A tyrosine on a helix of the target, an SIS domain-containing protein from Coriobacteriaceae, lies where two helices of a 66-residue minibinder meet its surface. Every structure and every verdict on binding here is computed, and none is measured.

Target sequence: MERMEGLYQNTLAETQELLDPTQLDHATKLIANARQVDIYTGSHNLYPAGMFRDRLFSAGKSATCHDNIEPQVCTALASGPDHVAIAISYSGLAPNLKDILPILSSRHVPVIVIGTPHCARIHPGFAAYLTVSDHESMTHRITQFASHIAVQYVLDSLYSSYFAKDYARCSEFLEHSFPYARLPGLK

Starting binder sequence: MSKQERRRVYREILGLFVEILEYARVGDPAGMRRALAEAEALYDQAPDDRKPQIQEIINYVKKKLQ

Here is the predicted structure of the unmutated complex.
């Protein structure tokens, strides 16, 4: 029986090796330049994606992350070139992305993908690609935990990179909202 | 030091800068100073092309802690 700690350490080490700093920089610029960030993912990644949305919101960046396909389709249909999409998919075969990606393409929305190396090979032409370990896509509940941590690591890295790009402005926004941080829904 | 190791250090420094924001939010300047000192200790190991950005943030945090 392998220890949970070892699974996490191996997953993070592999993801660190795969995460291209040039792609991270490009994704950061896309987010900084966009009016709105729209996150598209399935049920397993909704929590890390929702945390990322909330972090962007607290730094003054508009973001969405809907948990159902119908609102996701509506979001994509309402988006345009001043948006940036973040699609989180391990296999590139997620059913919601088959419907979402053509809409985004037709509306000229730049797409950042967080996914496996296989996903990059079958979906060329993304604006940026943030790669995670691919051991998670084919296995049981424990592997789901490891894939969740890999996605969380990449999103935390992206947030940190975004914040560092304009640290003073983001810090000032957080300070300005600070008197309201004790209100329900802002924590 | 390899390029990969320097990239890892850069990500660690960025994480420390995010931690500083949390310490500021809860009113813990001692925590801010500790995280800043950690970032300063890692500075020389960061990629050379990232050092101007890191220094700019360090200077901003020091000014805020005055």
């Amino acid at each position: 029986m392998e220890r949970m700690e070892g699974l996490y350490q191996n997953t993070l080490a592999e993801t660190q090796e795969l995460l291209d700093p040039t792609q991270l920089d490009h994704a950061t610029k896309l987010i900084a330049n966009a009016r709105q960030v729209d996150i598209y993912t399935g049920s397993h990644n909704l929590y890390p994606a929702g945390m990322f949305r909330d972090r962007l919101f607290s730094a003054g960046k508009s973001a969405t992350c809907h948990d159902n396909i119908e609102p996701q389709v509506c979001t994509a249909l309402a988006s345009g070139p001043d948006h940036v999409a973040i699609a989180i998919s391990y296999s590139g075969l997620a059913p919601n992305l088959k419907d979402i990606l053509p809409i985004l393409s037709s509306r000229h929305v730049p797409v950042i993908v967080i996914g496996t190396p296989h996903c990059a090979r079958i979906h060329p032409g993304f604006a940026a690609y943030l790669t995670v370990s691919d051991h998670e896509s084919m296995t049981h509940r424990i592997t789901q935990f490891a894939s969740h941590i890999a996605v969380q690591y990449v999103l935390d890295s992206l947030y940190s990179s975004y914040f560092a790009k304009d640290y003073a402005r983001c810090s000032e926004f957080l300070e300005h909202s600070f008197p309201y941080a004790r209100l329900p829904g802002l924590k | 030091m390899s390029k990969q190791e320097r990239r890892r250090v850069y990500r660690e420094i960025l994480g420390l800068f995010v931690e500083i924001l949390e310490y500021a939010r809860v009113g813990d300047p001692a925590g801010m100073r500790r995280a800043l000192a950690e970032a300063e200790a890692l500075y020389d190991q960061a990629p050379d092309d990232r050092k101007p950005q890191i220094q700019e943030i360090i200077n901003y945090v020091k000014k805020k802690l005055q």

That tyrosine is the target's Y167. In the starting design it is surrounded by F17 and L21 from the binder's first helix and I57, Y60 and V61 from its third. Toward its N-terminus, the first helix presents Q4, R7, R8 and R11 to the target's E17, L19 and P21. The third helix adds salt bridges from R50 to the target's D25 and from K64 to its E175.

The first design carries I57→Y in the third helix and is far less likely to bind, by the model. The original isoleucine rests against the target's A164 and Y167. With tyrosine, the binder cannot be placed with confidence, so there are no new contacts to read. The ring may be too bulky for the space.

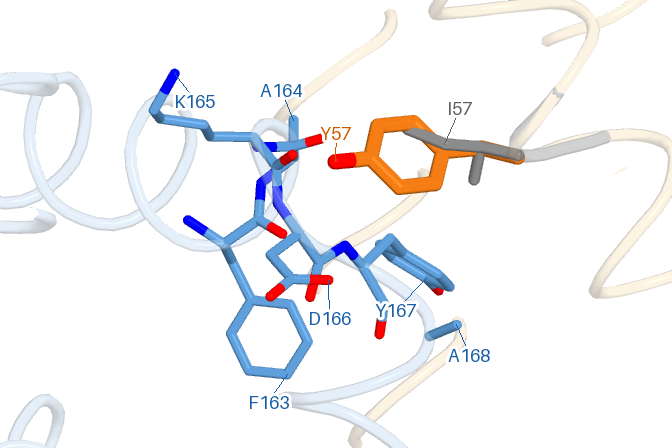
I57→Y laid onto the starting pose, with the old side chain gray, the new one orange and target residues F163 through A168 blue. In every panel, a dashed line is a polar contact in that particular model; only those that persist from model to model count as bonds in the text.

I57→F, again made from the start, is computed to be strongly unfavorable. No reliable pose emerges to replace the isoleucine's fit with the target's A164 and Y167. Phenylalanine is tyrosine without the hydroxyl, so that polar group alone is unlikely to explain the previous result.

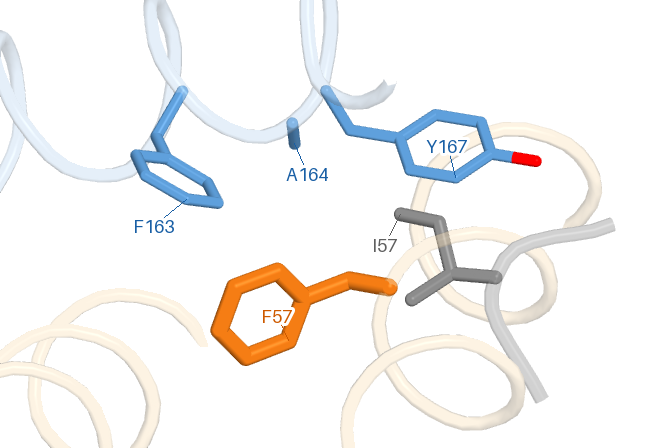
I57→F beside the target's F163, A164 and Y167.

With I57→W, the model again finds binding much less likely than for the start. Tryptophan brings a still larger ring to the position facing the target's A164 and Y167, and the complex is uncertain. Flat, rigid side chains seem poor substitutes for a branched aliphatic one here, even with a target tyrosine next door.

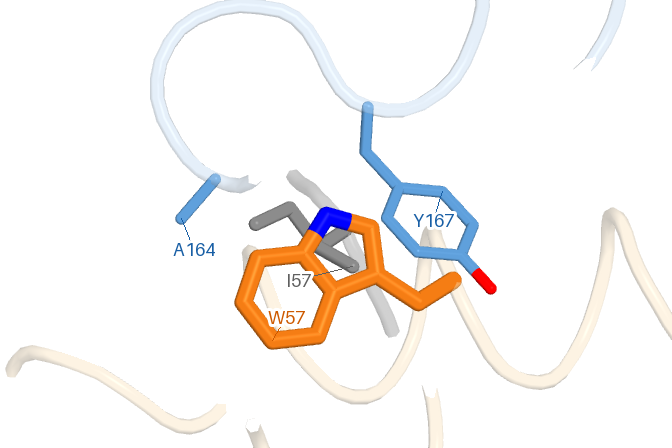
I57→W with the target's A164 and Y167.

Pairing R11→K in the first helix with Y60→F in the third is computed to be unfavorable. In the start, R11 hydrogen-bonds to the backbone of the target's L19, while Y60 lies against its Y167, A168 and S171. Both mutations look conservative, but they remove a guanidinium group and a hydroxyl. The resulting pose is not dependable, and the loss cannot be assigned to either one.

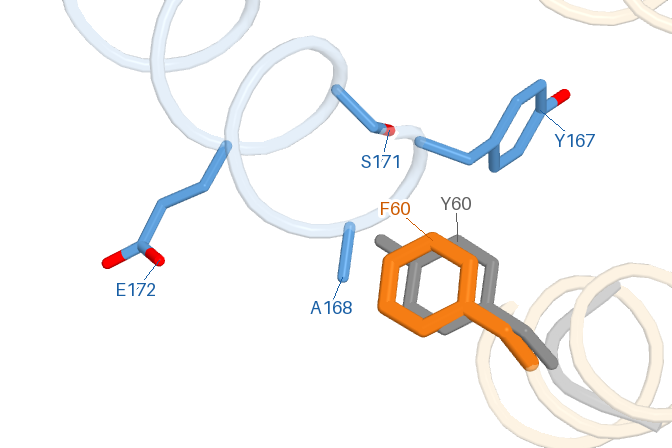
Y60→F near the target's Y167, A168, S171 and E172.

I57→A makes binding far less likely in the model. Alanine keeps only a methyl group of the side chain that met the target's A164 and Y167, and the binder has no convincing placement. Crowding cannot be the trouble this time; more plausibly, the space is left underfilled.

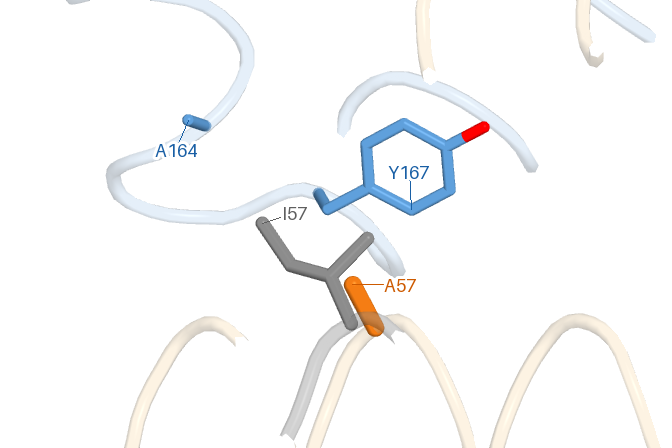
I57→A opposite the target's A164 and Y167.

The mutation I57→V is computed to be unfavorable, though less severely than alanine. Valine retains isoleucine's branching and lacks just one carbon, yet it too gives no trustworthy pose. Since larger and smaller residues both lose, the surface formed by the target's A164 and Y167 appears to need a close match in shape. The start remains the best design so far.

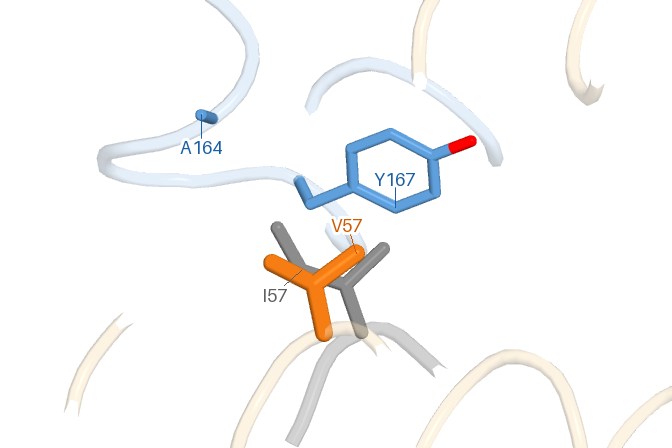
I57→V next to the target's A164 and Y167.

R7→F, in the first helix, yields a design that is far more likely to bind, by the model. Arginine touched the target's P21, whereas phenylalanine covers both P21 and L24, a nonpolar patch that probably suits a ring better than a charged group. Elsewhere, the binder's L14 gains contact with the target's A164, and its R11 loses the hydrogen bond to the target's L19 backbone. This becomes the best design so far.

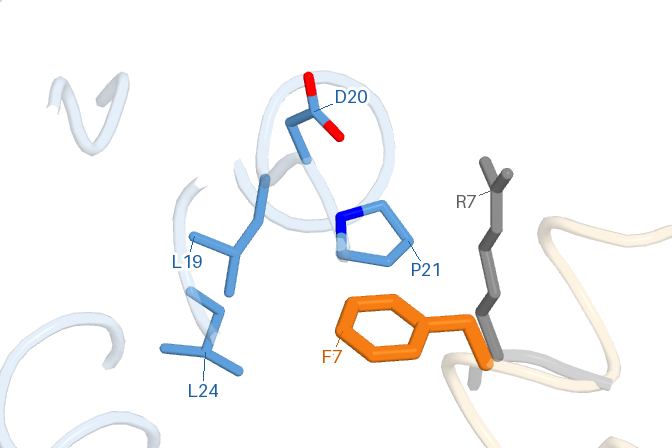
R7→F among the target's L19, D20, P21 and L24.

Adding R50→F and K64→R, both in the third helix, is computed to be highly unfavorable. F50 still touches the target's D25 but cannot form the salt bridge, while R64 preserves the one to its E175. The binder's L14, V18 and V61 also lose contact with the target's A164, Y159 and Y167, respectively. Leaving an aspartate against a nonpolar ring is a plausible cost, although neither mutation is tested alone. Both are dropped.

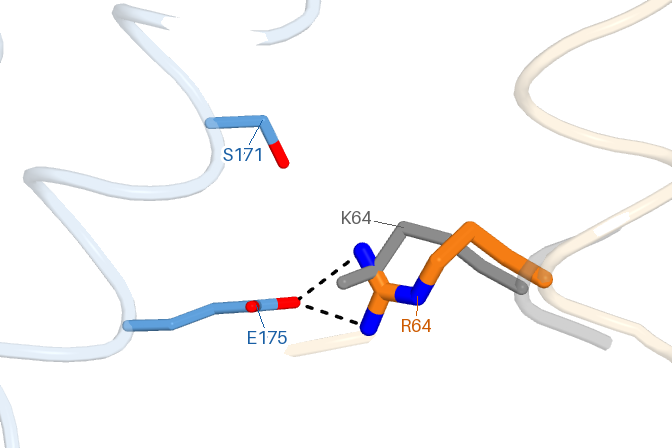
K64→R with the target's S171 and E175.

R11→L, made on the F7 design, is computed to be favorable. In that background the arginine touches the target's L19 and hydrogen-bonds to its Y153. Leucine gives up both and settles against the target's S157, while the binder's Q4 gains hydrogen bonds to the target backbone at Q16 and L19. A shorter, uncharged side chain may let this end of the first helix seat better. The best design so far now carries F7 and L11.

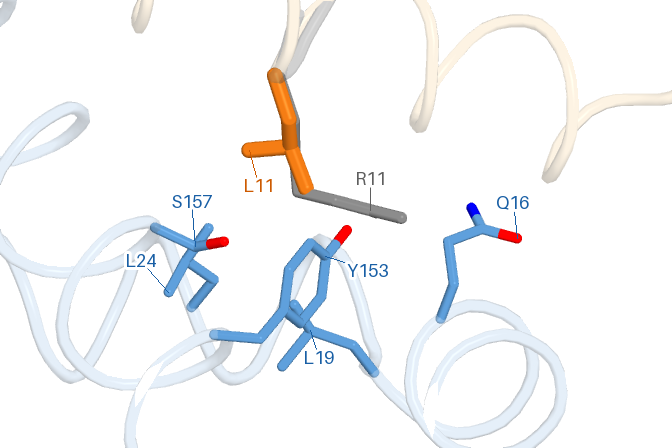
R11→L amid the target's Q16, L19, L24, Y153 and S157.

A design combining Q4→N and F17→Q in the first helix is much less likely to bind, by the model. Q4 supplied those backbone hydrogen bonds, and F17 lay against the target's Y167 while hydrogen-bonding to it through its own backbone. The variant cannot be positioned reliably. Shorter reach at position 4 or the missing ring at position 17 could be responsible, and this pair alone cannot separate them. Neither is kept.

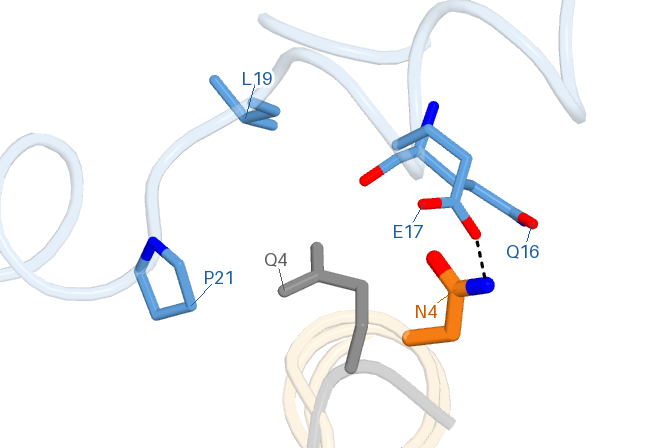
Q4→N near the target's Q16, E17, L19 and P21.

R8→Q leaves the predicted likelihood of binding about the same. Like the arginine, this first-helix glutamine touches the target's Q16, and it adds hydrogen bonds to that residue's backbone and to the target's Y153. The extra bonds bring no evident benefit, perhaps because they only replace bonds to water. The best design so far keeps R8.

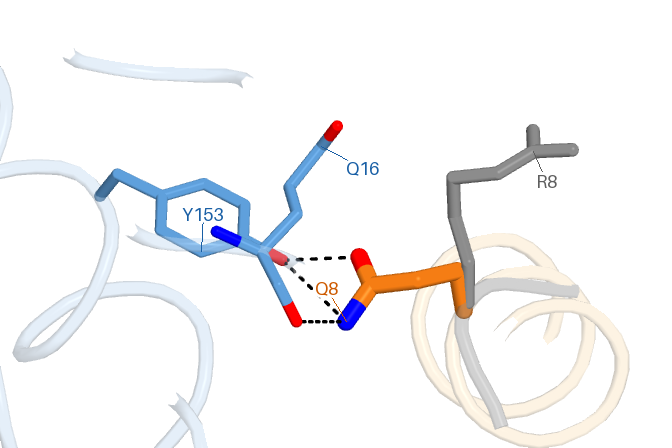
R8→Q beside the target's Q16 and Y153.

The model rates Y60→G unfavorable. The tyrosine spanned the target's Y167, A168 and S171, whereas glycine makes no lasting contact with the target. The lost packing is a likely reason, and glycine's flexibility may also weaken the third helix. Y60 stays.

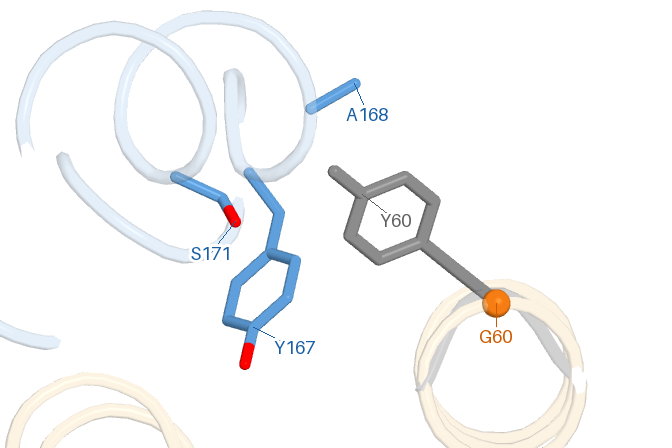
Y60→G opposite the target's Y167, A168 and S171.

The reversal F7→R is computed to be strongly unfavorable. In the best design so far, phenylalanine reaches the target's L19, P21 and L24, but arginine retains only P21. The binder's Q4 also loses its hydrogen bond to the target's L19 backbone. The predicted preference for the ring therefore holds with either arginine or leucine at position 11, and F7 is retained.

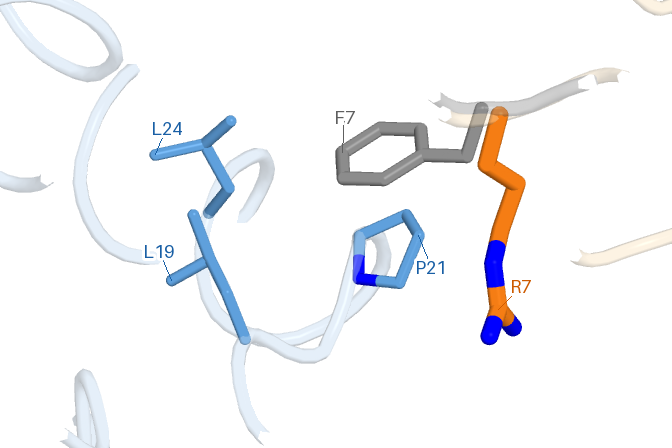
F7→R with the target's L19, P21 and L24.

Together, R8→T and L21→A in the first helix make the design more likely to bind, by the model. T8 maintains contact with the target's Q16. A21 still meets the target's F163 and S171 but no longer reaches its Y167 or L174. The binder's E22 and R25 now touch L174 instead, its A24 shifts from the target's F178 to E175, and its F7 loses the target's L19. A smaller residue at position 21 may let the helix settle differently, but the gain belongs to the pair. Both mutations join the best design so far.

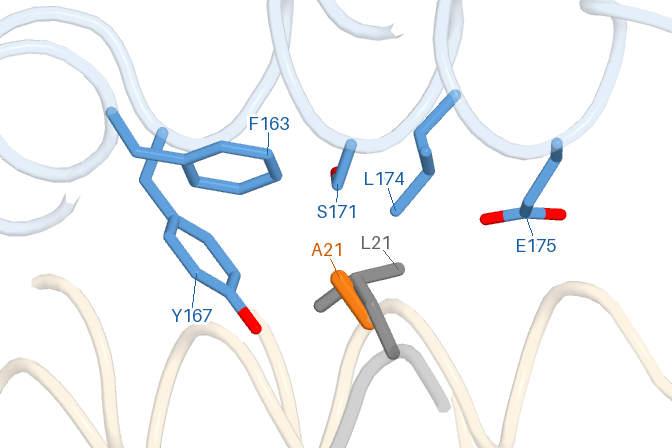
L21→A among the target's F163, Y167, S171, L174 and E175.

On that background, K64→L in the third helix is computed to be roughly neutral. The salt bridge to the target's E175 disappears, and leucine finds no consistent partner. The binder's A24 also loses contact with E175, and its Y60 loses a hydrogen bond to the target's S171. The contacts do not explain why this costs so little, though the outcome suggests the salt bridge is dispensable. The mutation is not carried forward.

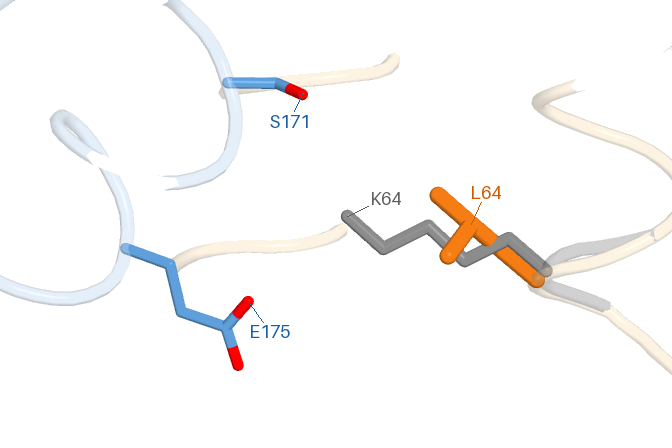
K64→L near the target's S171 and E175.

With Q4→N alone, binding is about as likely as for the best design so far, by the model. Asparagine stays against the target's E17 but loses the backbone hydrogen bonds to its Q16 and L19, so these seem to matter little here. That points to F17→Q as the likelier cause of the earlier pair's large loss, although the background has since changed. Q4 is kept.

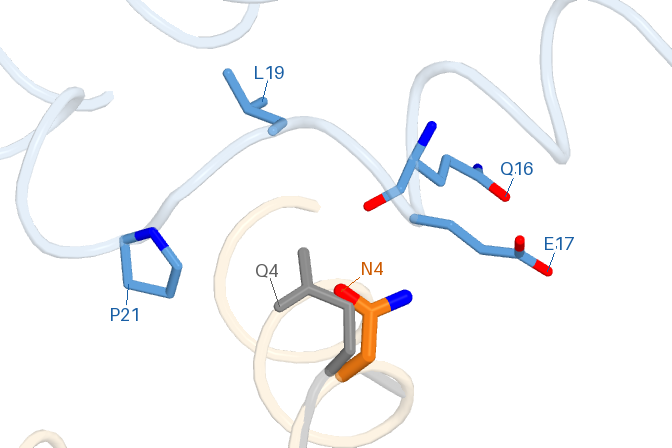
Q4→N alongside the target's Q16, E17, L19 and P21.

The best design overall carries R7→F, R8→T, R11→L and L21→A. By the model, it is far more likely to bind than the start, and its interface is predicted with confidence.

Final binder sequence: MSKQERFTVYLEILGLFVEIAEYARVGDPAGMRRALAEAEALYDQAPDDRKPQIQEIINYVKKKLQ

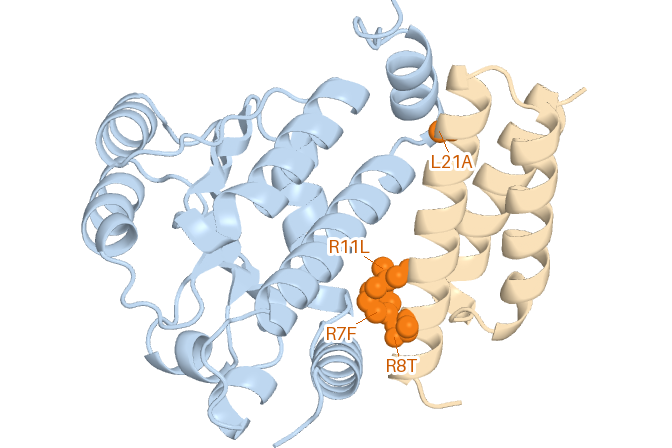
The whole final complex, with the target pale blue, the binder pale orange and side chains that differ from the start as orange spheres.

Against this target, the predictions favor a closely fitted, largely nonpolar surface around its A164 and Y167. Binder position 57 does best with isoleucine: aromatic residues and alanine cost a great deal, and even valine falls short. Y60 is worth keeping against the target's Y167 and A168, and probably so is F17, though its evidence comes from a paired mutation. The binder's L14, V18 and V61 complete this surface but are untested.

Along the first helix, the predictions favor phenylalanine over arginine at position 7, covering the target's P21 and L24, and leucine over arginine at position 11, beside its S157. Threonine at position 8 and alanine at position 21 are favored as a pair. Polar contacts are less dependable guides, since gaining hydrogen bonds at position 8, losing them at position 4 and removing the salt bridge at position 64 all change little. The possible exception is the binder's R50, where the predictions tentatively favor keeping a positive charge opposite the target's D25 and avoiding a nonpolar ring.